The target was a DUF2624 domain-containing protein from Bacillaceae, or possibly one domain of it: MNEFTKRIMMNKLKELTAKEVLEYSQKFHLTISKTQAQAITNHLKNSKFDPTISEDRVKMFKKLAKITDMETANACQQLFQKLIKEYRIEHYFH

The starting binder was a 122-residue nanobody: QWQLVESGGGLVQAGGSLRLSCTASGFTASRYLMGWYRQTAGNEREWVAFIFPRGSIDYADSVKGRFTISRDNAKNTVYLQMNSLKPEDTAVYYCATLKDNGFSFIVEVDYWGQGTPVTVSS

Co-folded model of the target and the binder:
């Protein structure tokens, strides 16, 4: 993945809103509350990580669990897996 | 019909400043990923700066710290403030809108402006 594409992806994560998280959760039949969606998007905005690297993702999910709870971190992980499958972008993630 | 009109280019001495403007018509610029590109003779257009609909901003490494992208939503205008200009910043500068492809990372330019030339003399 080149630098330009990675910068676009990182900025799209920062631009993700709680409303969009809720819309995706309904589409993917995930149970995500408004409070959880807010916590997920706030954490994404405040985190510096490479989402294509498994180690970075694990650290990000662990930090989210500490800030909130394991349920919220699990919801974020499920949402991530559904999103990368929906957009057929699994090959960018290690 | 969608249009982008750049202005503010010109001749400036090294170390000087210029402010480029890109006024959009036919659409609301703040709803789209807006960017500045530049092109030197014999080369492809290169990315300079982006501003995302919700305000996220990024810059090419060659201009970071010297250039600032911003917008005025009331005027439907995106700006590029260029400070500490160098001769290598000499180019035609283009405003662009980019398609929002969800989480697809393939970025396509939807519309280009006509370009505004910038010349930085030593």
């Amino acid at each position: 993945m080149n630098e330009f594409t990675k910068r676009i992806m990182m900025n799209k994560l920062k631009e993700l809103t709680a409303k969009e998280v809720l819309e995706y959760s309904q589409k993917f039949h995930l149970t995500i509350s408004k409070t959880q969606a807010q916590a997920i998007t706030n954490h994404l905005k405040n985190s510096k990580f490479d989402p294509t690297i498994s180690e970075d993702r694990v650290k990000m999910f662990k930090k989210l669990a500490k800030i909130t709870d394991m349920e919220t971190a699990n919801a974020c992980q499920q949402l991530f897996q559904k999103l990368i499958k929906e957009y057929r972008i699994e090959h960018y993630f290690h | 019909q969608w249009q982008l009109v750049e202005s503010g280019g010109g001749l400036v001495q090294a170390g000087g400043s210029l402010r480029l403007s890109c006024t959009a018509s036919g659409f609301t610029a703040s709803r789209y990923l807006m960017g500045w590109y530049r092109q030197t003779a014999g080369n492809e257009r290169e990315w300079v700066a982006f501003i995302f609909p919700r305000g996220s901003i990024d810059y090419a490494d060659s201009v970071k710290g010297r250039f600032t992208i911003s917008r005025d939503n009331a005027k439907n205008t995106v700006y590029l403030q260029m400070n500490s200009l160098k001769p290598e910043d000499t180019a035609v500068y283009y405003c662009a809108t980019l398609k929002d492809n969800g989480f697809s990372f393939i970025v396509e330019v939807d519309y280009w402006g006509q370009g505004t030339p910038v010349t930085v003399s030593s």

Let's begin with the site, a mostly helical surface. The binder's CDR2 loop lay against target Phe4 and Ile8 and reached the polar Arg7, Asn11, Glu15 and Glu20. From CDR3, Phe103 met target Leu16, Tyr24, Leu83 and Tyr87, Phe105 met target Thr5, Met9, Ile89 and Tyr92, and the backbone hydrogen-bonded to target Lys12.

All mutations were in the binder, and numbering runs sequentially along each chain, not by an antibody scheme. Every structure and binding effect here was predicted by computer, and none was measured.

## Variant 1

In the Asn101Glu variant, the binder's predicted hold on the target was stronger. This CDR3 position only grazed target Lys12, before and after. A negative charge may have suited that lysine, but the contacts offered no clear explanation. Glu101 was carried forward.

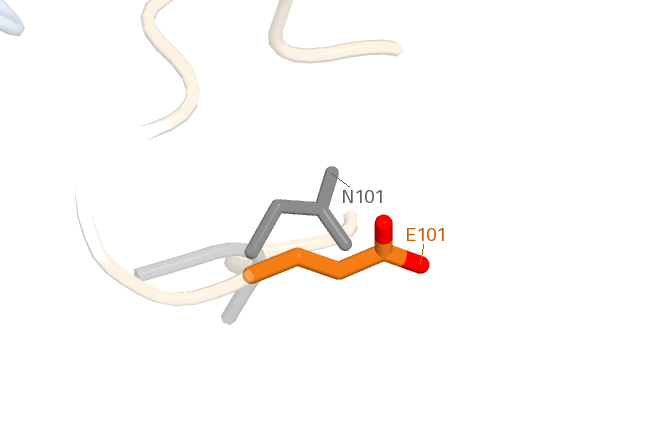
Asn101Glu, with the old side chain gray and the new orange; target residues, blue in other close-ups, are too distant to appear. Only one of the repeated predictions is pictured each time, with dashes for its possible hydrogen bonds; a bond that most other predictions lack is treated as absent in the text.

## Variant 2

With Phe52Lys, Ser56Tyr and Asp100Tyr, predicted affinity sank far below the running best. Binder Phe52 had rested on target Ile8, Asn11, Lys12 and Glu15, Ser56 had hydrogen-bonded to Asn11 and Glu15, and Asp100 had paired with Lys12. No reliable pose emerged, and no single mutation could be blamed.

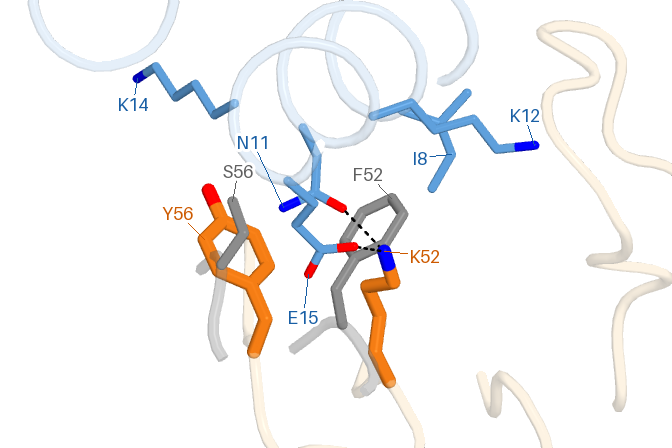
Phe52Lys and Ser56Tyr beside target Ile8, Asn11, Lys12 and Glu15.

## Variant 3

Predicted affinity for the Phe103Leu variant stayed about the same. Leucine kept target Leu16, Tyr24, Leu83 and Tyr87, let go of Lys12, and added a backbone hydrogen bond to Tyr87. This hydrophobic patch apparently did not need an aromatic partner. The running best retained phenylalanine.

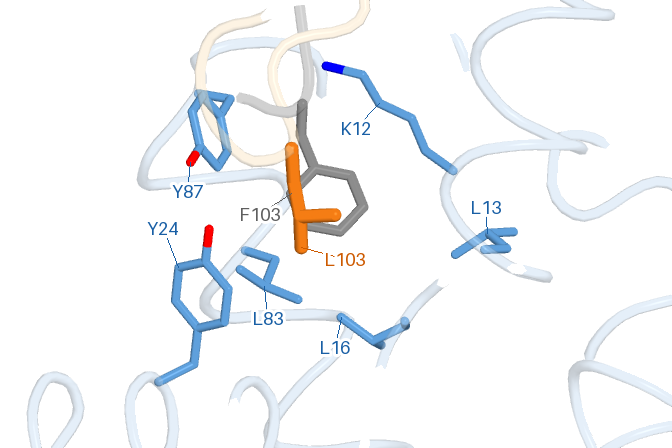
Phe103Leu among target Leu16, Tyr24, Leu83 and Tyr87.

## Variant 4

Once Ile57Thr, Gly102Pro and Phe103Leu were made, the modelled interaction was severely undermined, leaving no dependable pose. The leucine had been tolerated alone, and binder Ile57 had only brushed target Asn11. That leaves proline as our suspect, since it could have disrupted the backbone hydrogen bond between binder Gly102 and target Lys12.

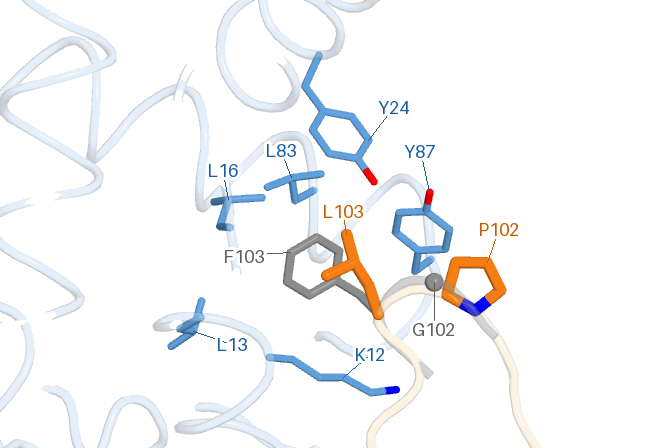
Phe103Leu and Gly102Pro near target Lys12, Leu16, Tyr24 and Tyr87.

## Variant 5

The binder with Arg54Lys roughly matched the running best in predicted binding. In CDR2, lysine gave up hydrogen bonds to target Glu15 and contact with Thr17, but kept the salt bridge to Glu20. Positive charge seemed to be what counted. Arginine stayed.

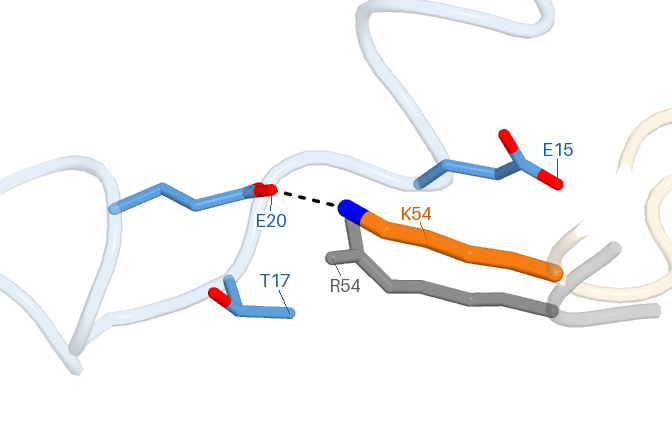
Arg54Lys with target Glu15, Thr17 and Glu20.

## Variant 6

The binder bearing Arg54His was predicted to engage the target far less tightly than the running best, and could not be placed with confidence. Histidine is shorter than arginine or lysine and mostly uncharged, so it probably could not sustain the salt bridge to target Glu20.

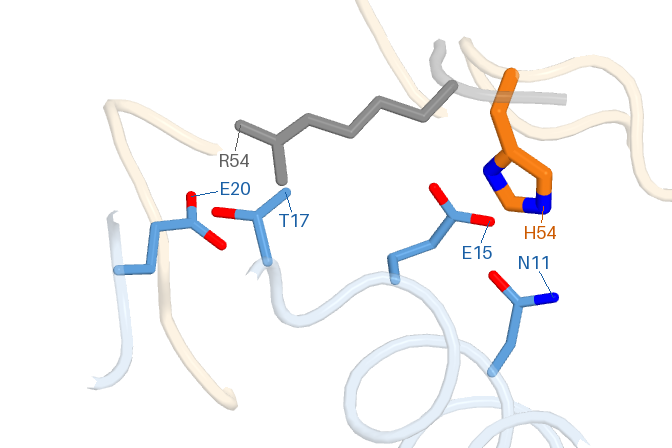
Arg54His with target Asn11, Glu15, Thr17 and Glu20.

## Variant 7

With Phe103Leu and Phe105Ile, the binder's computed hold was stronger. Leu103 again made a backbone hydrogen bond to target Tyr87, which binder Ser104 now touched too. Ile105 kept target Met9, Ile89 and Tyr92, trading Lys12 and Phe93 for Thr5. Because Phe103Leu alone had been neutral, the gain probably came from isoleucine or from the pairing. Both were carried forward.

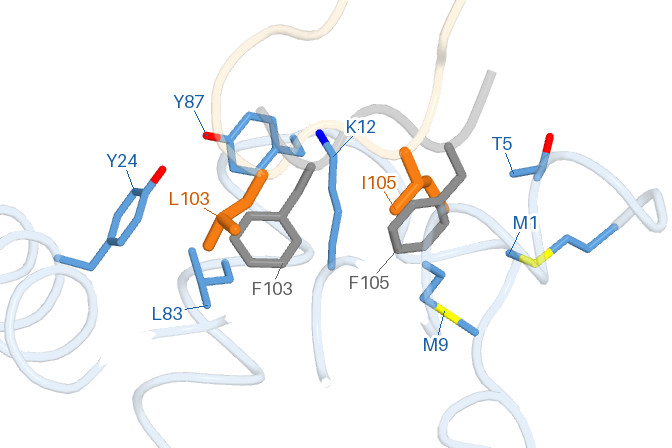
Phe103Leu and Phe105Ile against target Thr5, Met9, Tyr24 and Tyr87.

## Variant 8

With Glu101Arg, Ile105Pro and Ile106Asp, expected affinity rose above the running best. Pro105 kept isoleucine's partners and added target Ile8. Asp106 hydrogen-bonded to and leaned on target Tyr92, which Ile106 had scarcely reached, while Arg101 remained peripheral. Proline may also have stiffened CDR3, but we cannot divide the credit from this variant. All three joined the running best.

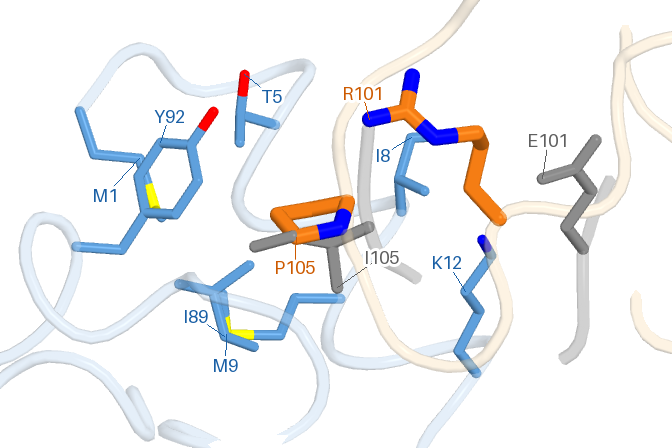
Ile105Pro and Glu101Arg with target Thr5, Ile8, Met9, Lys12 and Tyr92.

## Variant 9

Predicted affinity for the Pro105Phe variant went down sharply. Proline had nestled against target Thr5, Ile8, Met9, Ile89 and Tyr92, whereas phenylalanine gave no trustworthy pose. Remember that the starting binder had phenylalanine here. The remodelled loop perhaps could no longer accommodate it, or now relied on proline's rigidity.

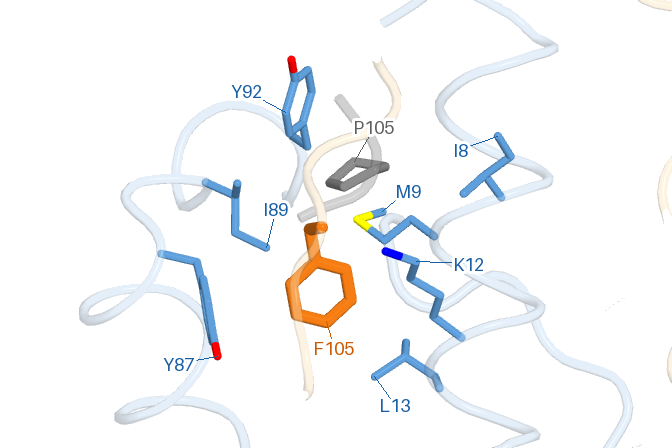
Pro105Phe among target Ile8, Met9, Ile89 and Tyr92.

## Variant 10

Once Asp106Asn was made, the computed interaction was greatly weakened. Aspartate had hydrogen-bonded to target Tyr92, while asparagine made no lasting contact with the target. The two are nearly the same size, so the difference plausibly lay in the charged carboxylate, a better acceptor for a tyrosine hydroxyl.

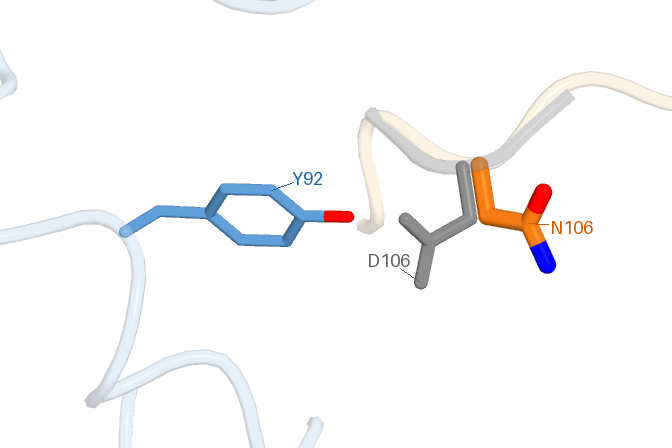
Asp106Asn beside target Tyr92.

## Variant 11

The binder with Phe52Asn was predicted to roughly equal the running best. The ring's packing across target Ile8, Asn11, Lys12 and Glu15 gave way to hydrogen bonds with Asn11 and Glu15, while binder Arg54 and Gly55 lost backbone bonds to Glu15. Gains and losses seemingly cancelled, and Phe52 stayed.

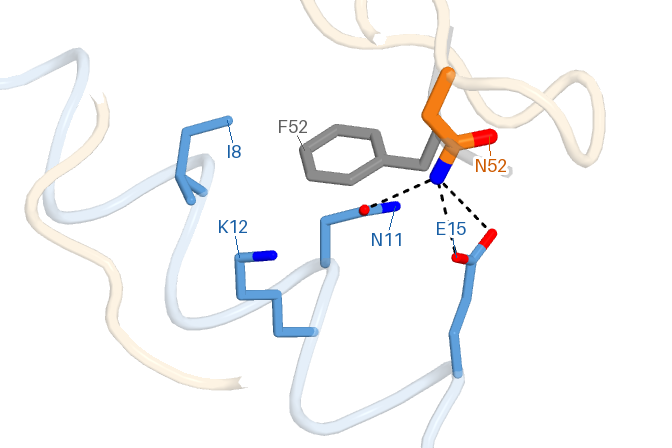
Phe52Asn with target Ile8, Asn11, Lys12 and Glu15.

## Variant 12

The binder bearing Arg54Ser and Gly102Trp engaged the target far less tightly in the prediction, with no convincing pose. Serine removed the charge that had paired with target Glu20, and tryptophan added bulk where CDR3's backbone had met target Lys12. Either could have been responsible.

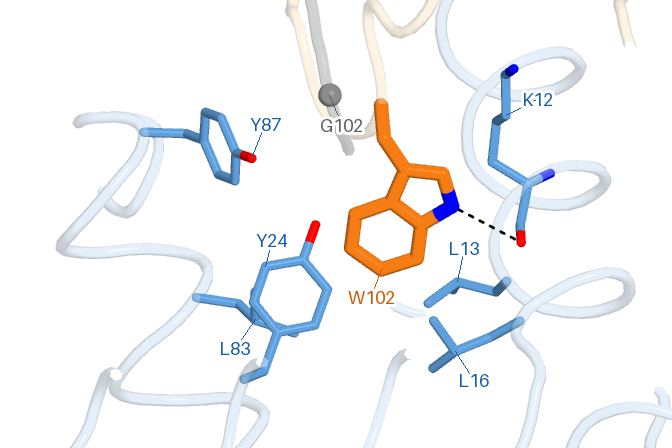
Gly102Trp near target Lys12, Leu16, Tyr24 and Tyr87.

## Variant 13

In the Arg101Leu variant, the predicted hold was essentially unchanged. Both side chains merely skimmed target Lys12 and Tyr87, which may be why losing the charge mattered so little. The running best kept arginine.

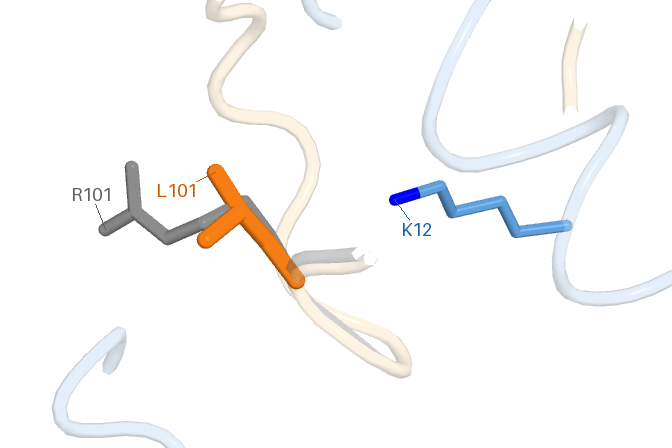
Arg101Leu near target Lys12.

## Variant 14

With Gly55Leu and Arg101Leu, computed affinity fell below the running best. Arg101Leu alone had been neutral, which points us to position 55. Its backbone hydrogen bond to target Glu15 disappeared, and binder Phe52 slipped off target Ile8 and Lys12. Leucine may have fitted poorly beside that ring and the target's glutamate.

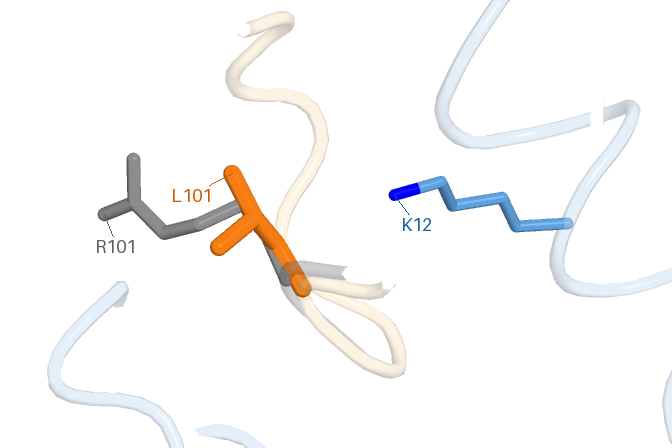
Arg101Leu shown with target Lys12.

## Variant 15

Predicted affinity for the variant with Pro105Gly and Asp106Asn dropped steeply, and its placement was uncertain. Asp106Asn had already been very costly alone. Glycine removed the ring that had contacted target Ile8 and Met9 and probably loosened the loop, though its share was unknown.

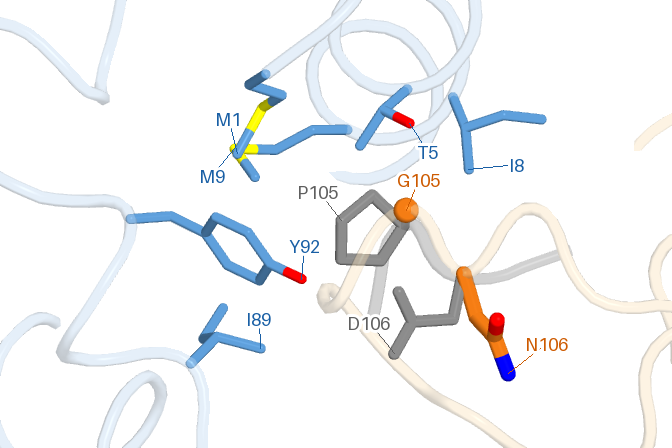
Pro105Gly and Asp106Asn with target Ile8, Met9, Ile89 and Tyr92.

## Variant 16

Once Phe52Leu and Gly55Lys were made, the modelled interaction was about as strong as in the running best. Leu52 retained only target Asn11 and Glu15, and Lys55 lost glycine's backbone bond to Glu15. So that bond seemed dispensable here, perhaps because lysine suited the acidic surroundings or because binder Leu33 picked up target Ile8. Neither mutation was kept.

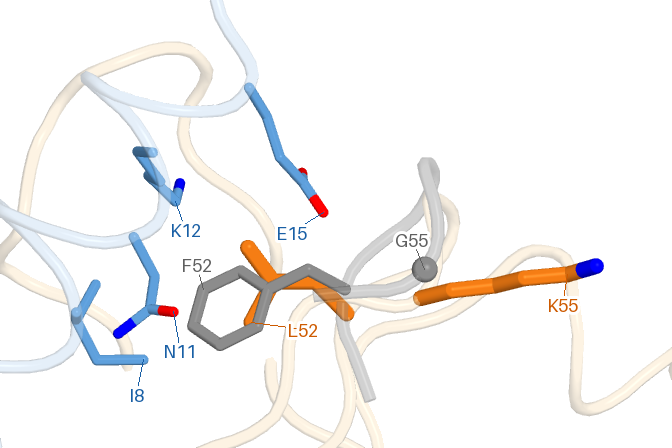
Phe52Leu and Gly55Lys beside target Ile8, Asn11, Lys12 and Glu15.

## Variant 17

The binder with Leu103Phe and Pro105Phe fell far short of the running best in predicted binding. Phe103 touched the same residues as leucine, while Phe105 lost target Thr5 and Ile8 and gained Lys12. Given its earlier result alone, Pro105Phe was the likelier cause.

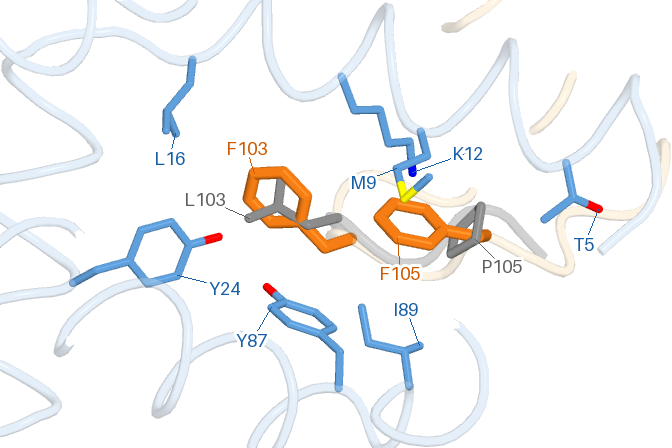
Leu103Phe and Pro105Phe against target Met9, Lys12, Tyr24 and Tyr87.

## Variant 18

The binder bearing Phe50Leu, Phe52Arg and Arg101Asp was expected to engage the target less tightly than the running best. Leu50 kept target Phe4 and Arg52 hydrogen-bonded to target Asn11, but both lost Ile8. Binder Arg54 also released target Glu15, while Asp101 stayed at the margin. Thinner CDR2 packing is a plausible reason, though no mutation was isolated.

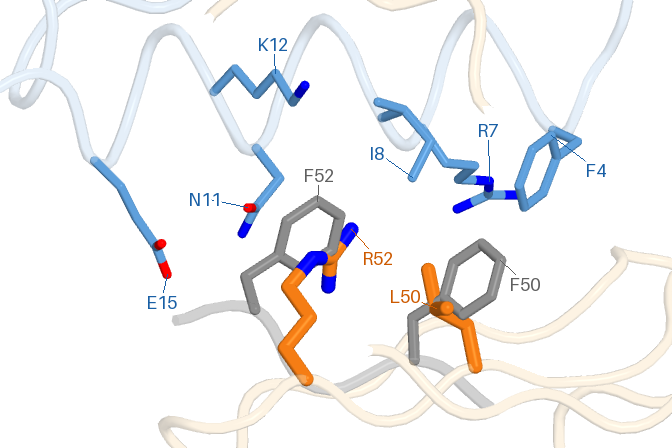
Phe52Arg and Phe50Leu with target Phe4, Ile8, Asn11 and Glu15.

## Variant 19

With Arg101Tyr and Pro105Phe, the binder's predicted hold was much weaker, and no credible pose was found. Arg101 had hardly touched the target, whereas Pro105 had covered the patch around target Met9. Losing proline probably sufficed, as it had before.

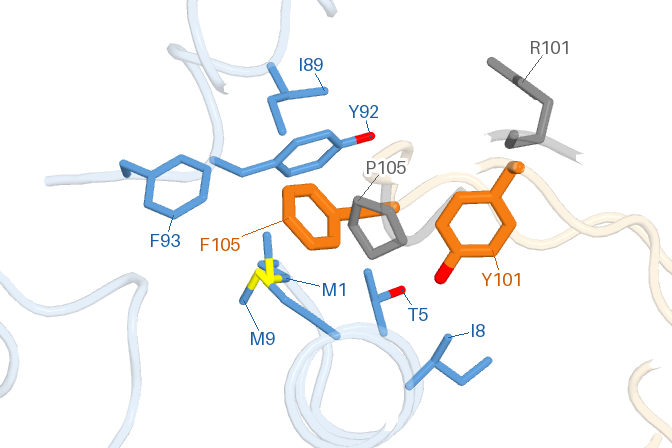
Pro105Phe and Arg101Tyr with target Ile8, Met9, Ile89 and Tyr92.

## The overall best

Variant 8 was the overall best, differing from the start by Asn101Arg, Phe103Leu, Phe105Pro and Ile106Asp, all in CDR3. Its predicted binding was far better than the starting design's, with moderate confidence in the modelled interface.

Its sequence was: QWQLVESGGGLVQAGGSLRLSCTASGFTASRYLMGWYRQTAGNEREWVAFIFPRGSIDYADSVKGRFTISRDNAKNTVYLQMNSLKPEDTAVYYCATLKDRGLSPDVEVDYWGQGTPVTVSS

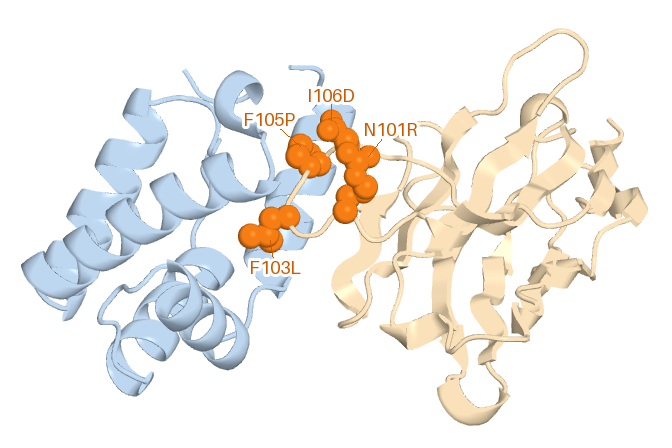
The final complex, target pale blue and binder pale orange, with side chains that differ from the start as orange spheres.

So what did this target want from a binder? In CDR3, the predictions favored a hydrophobic residue at 103 against target Leu16, Tyr24, Leu83 and Tyr87, a compact proline at 105 against target Ile8, Met9 and Ile89, and aspartate at 106 for target Tyr92. Position 101 was more permissive. Gly102, whose backbone met target Lys12, looked worth keeping, although it was never changed alone.

In CDR2, they favored arginine or lysine at 54, facing target Glu20. Position 52 accepted either packing or hydrogen bonding, but replacing both rings at 50 and 52 looked risky. Binder Trp47 on target Phe4, and binder Asp58 and Asp61 paired with target Arg7, supported the interface but went untested.

The predictions argued against losing the charge at 54 or 106, against leucine at 55, and against returning phenylalanine to 105 once the loop around it had changed.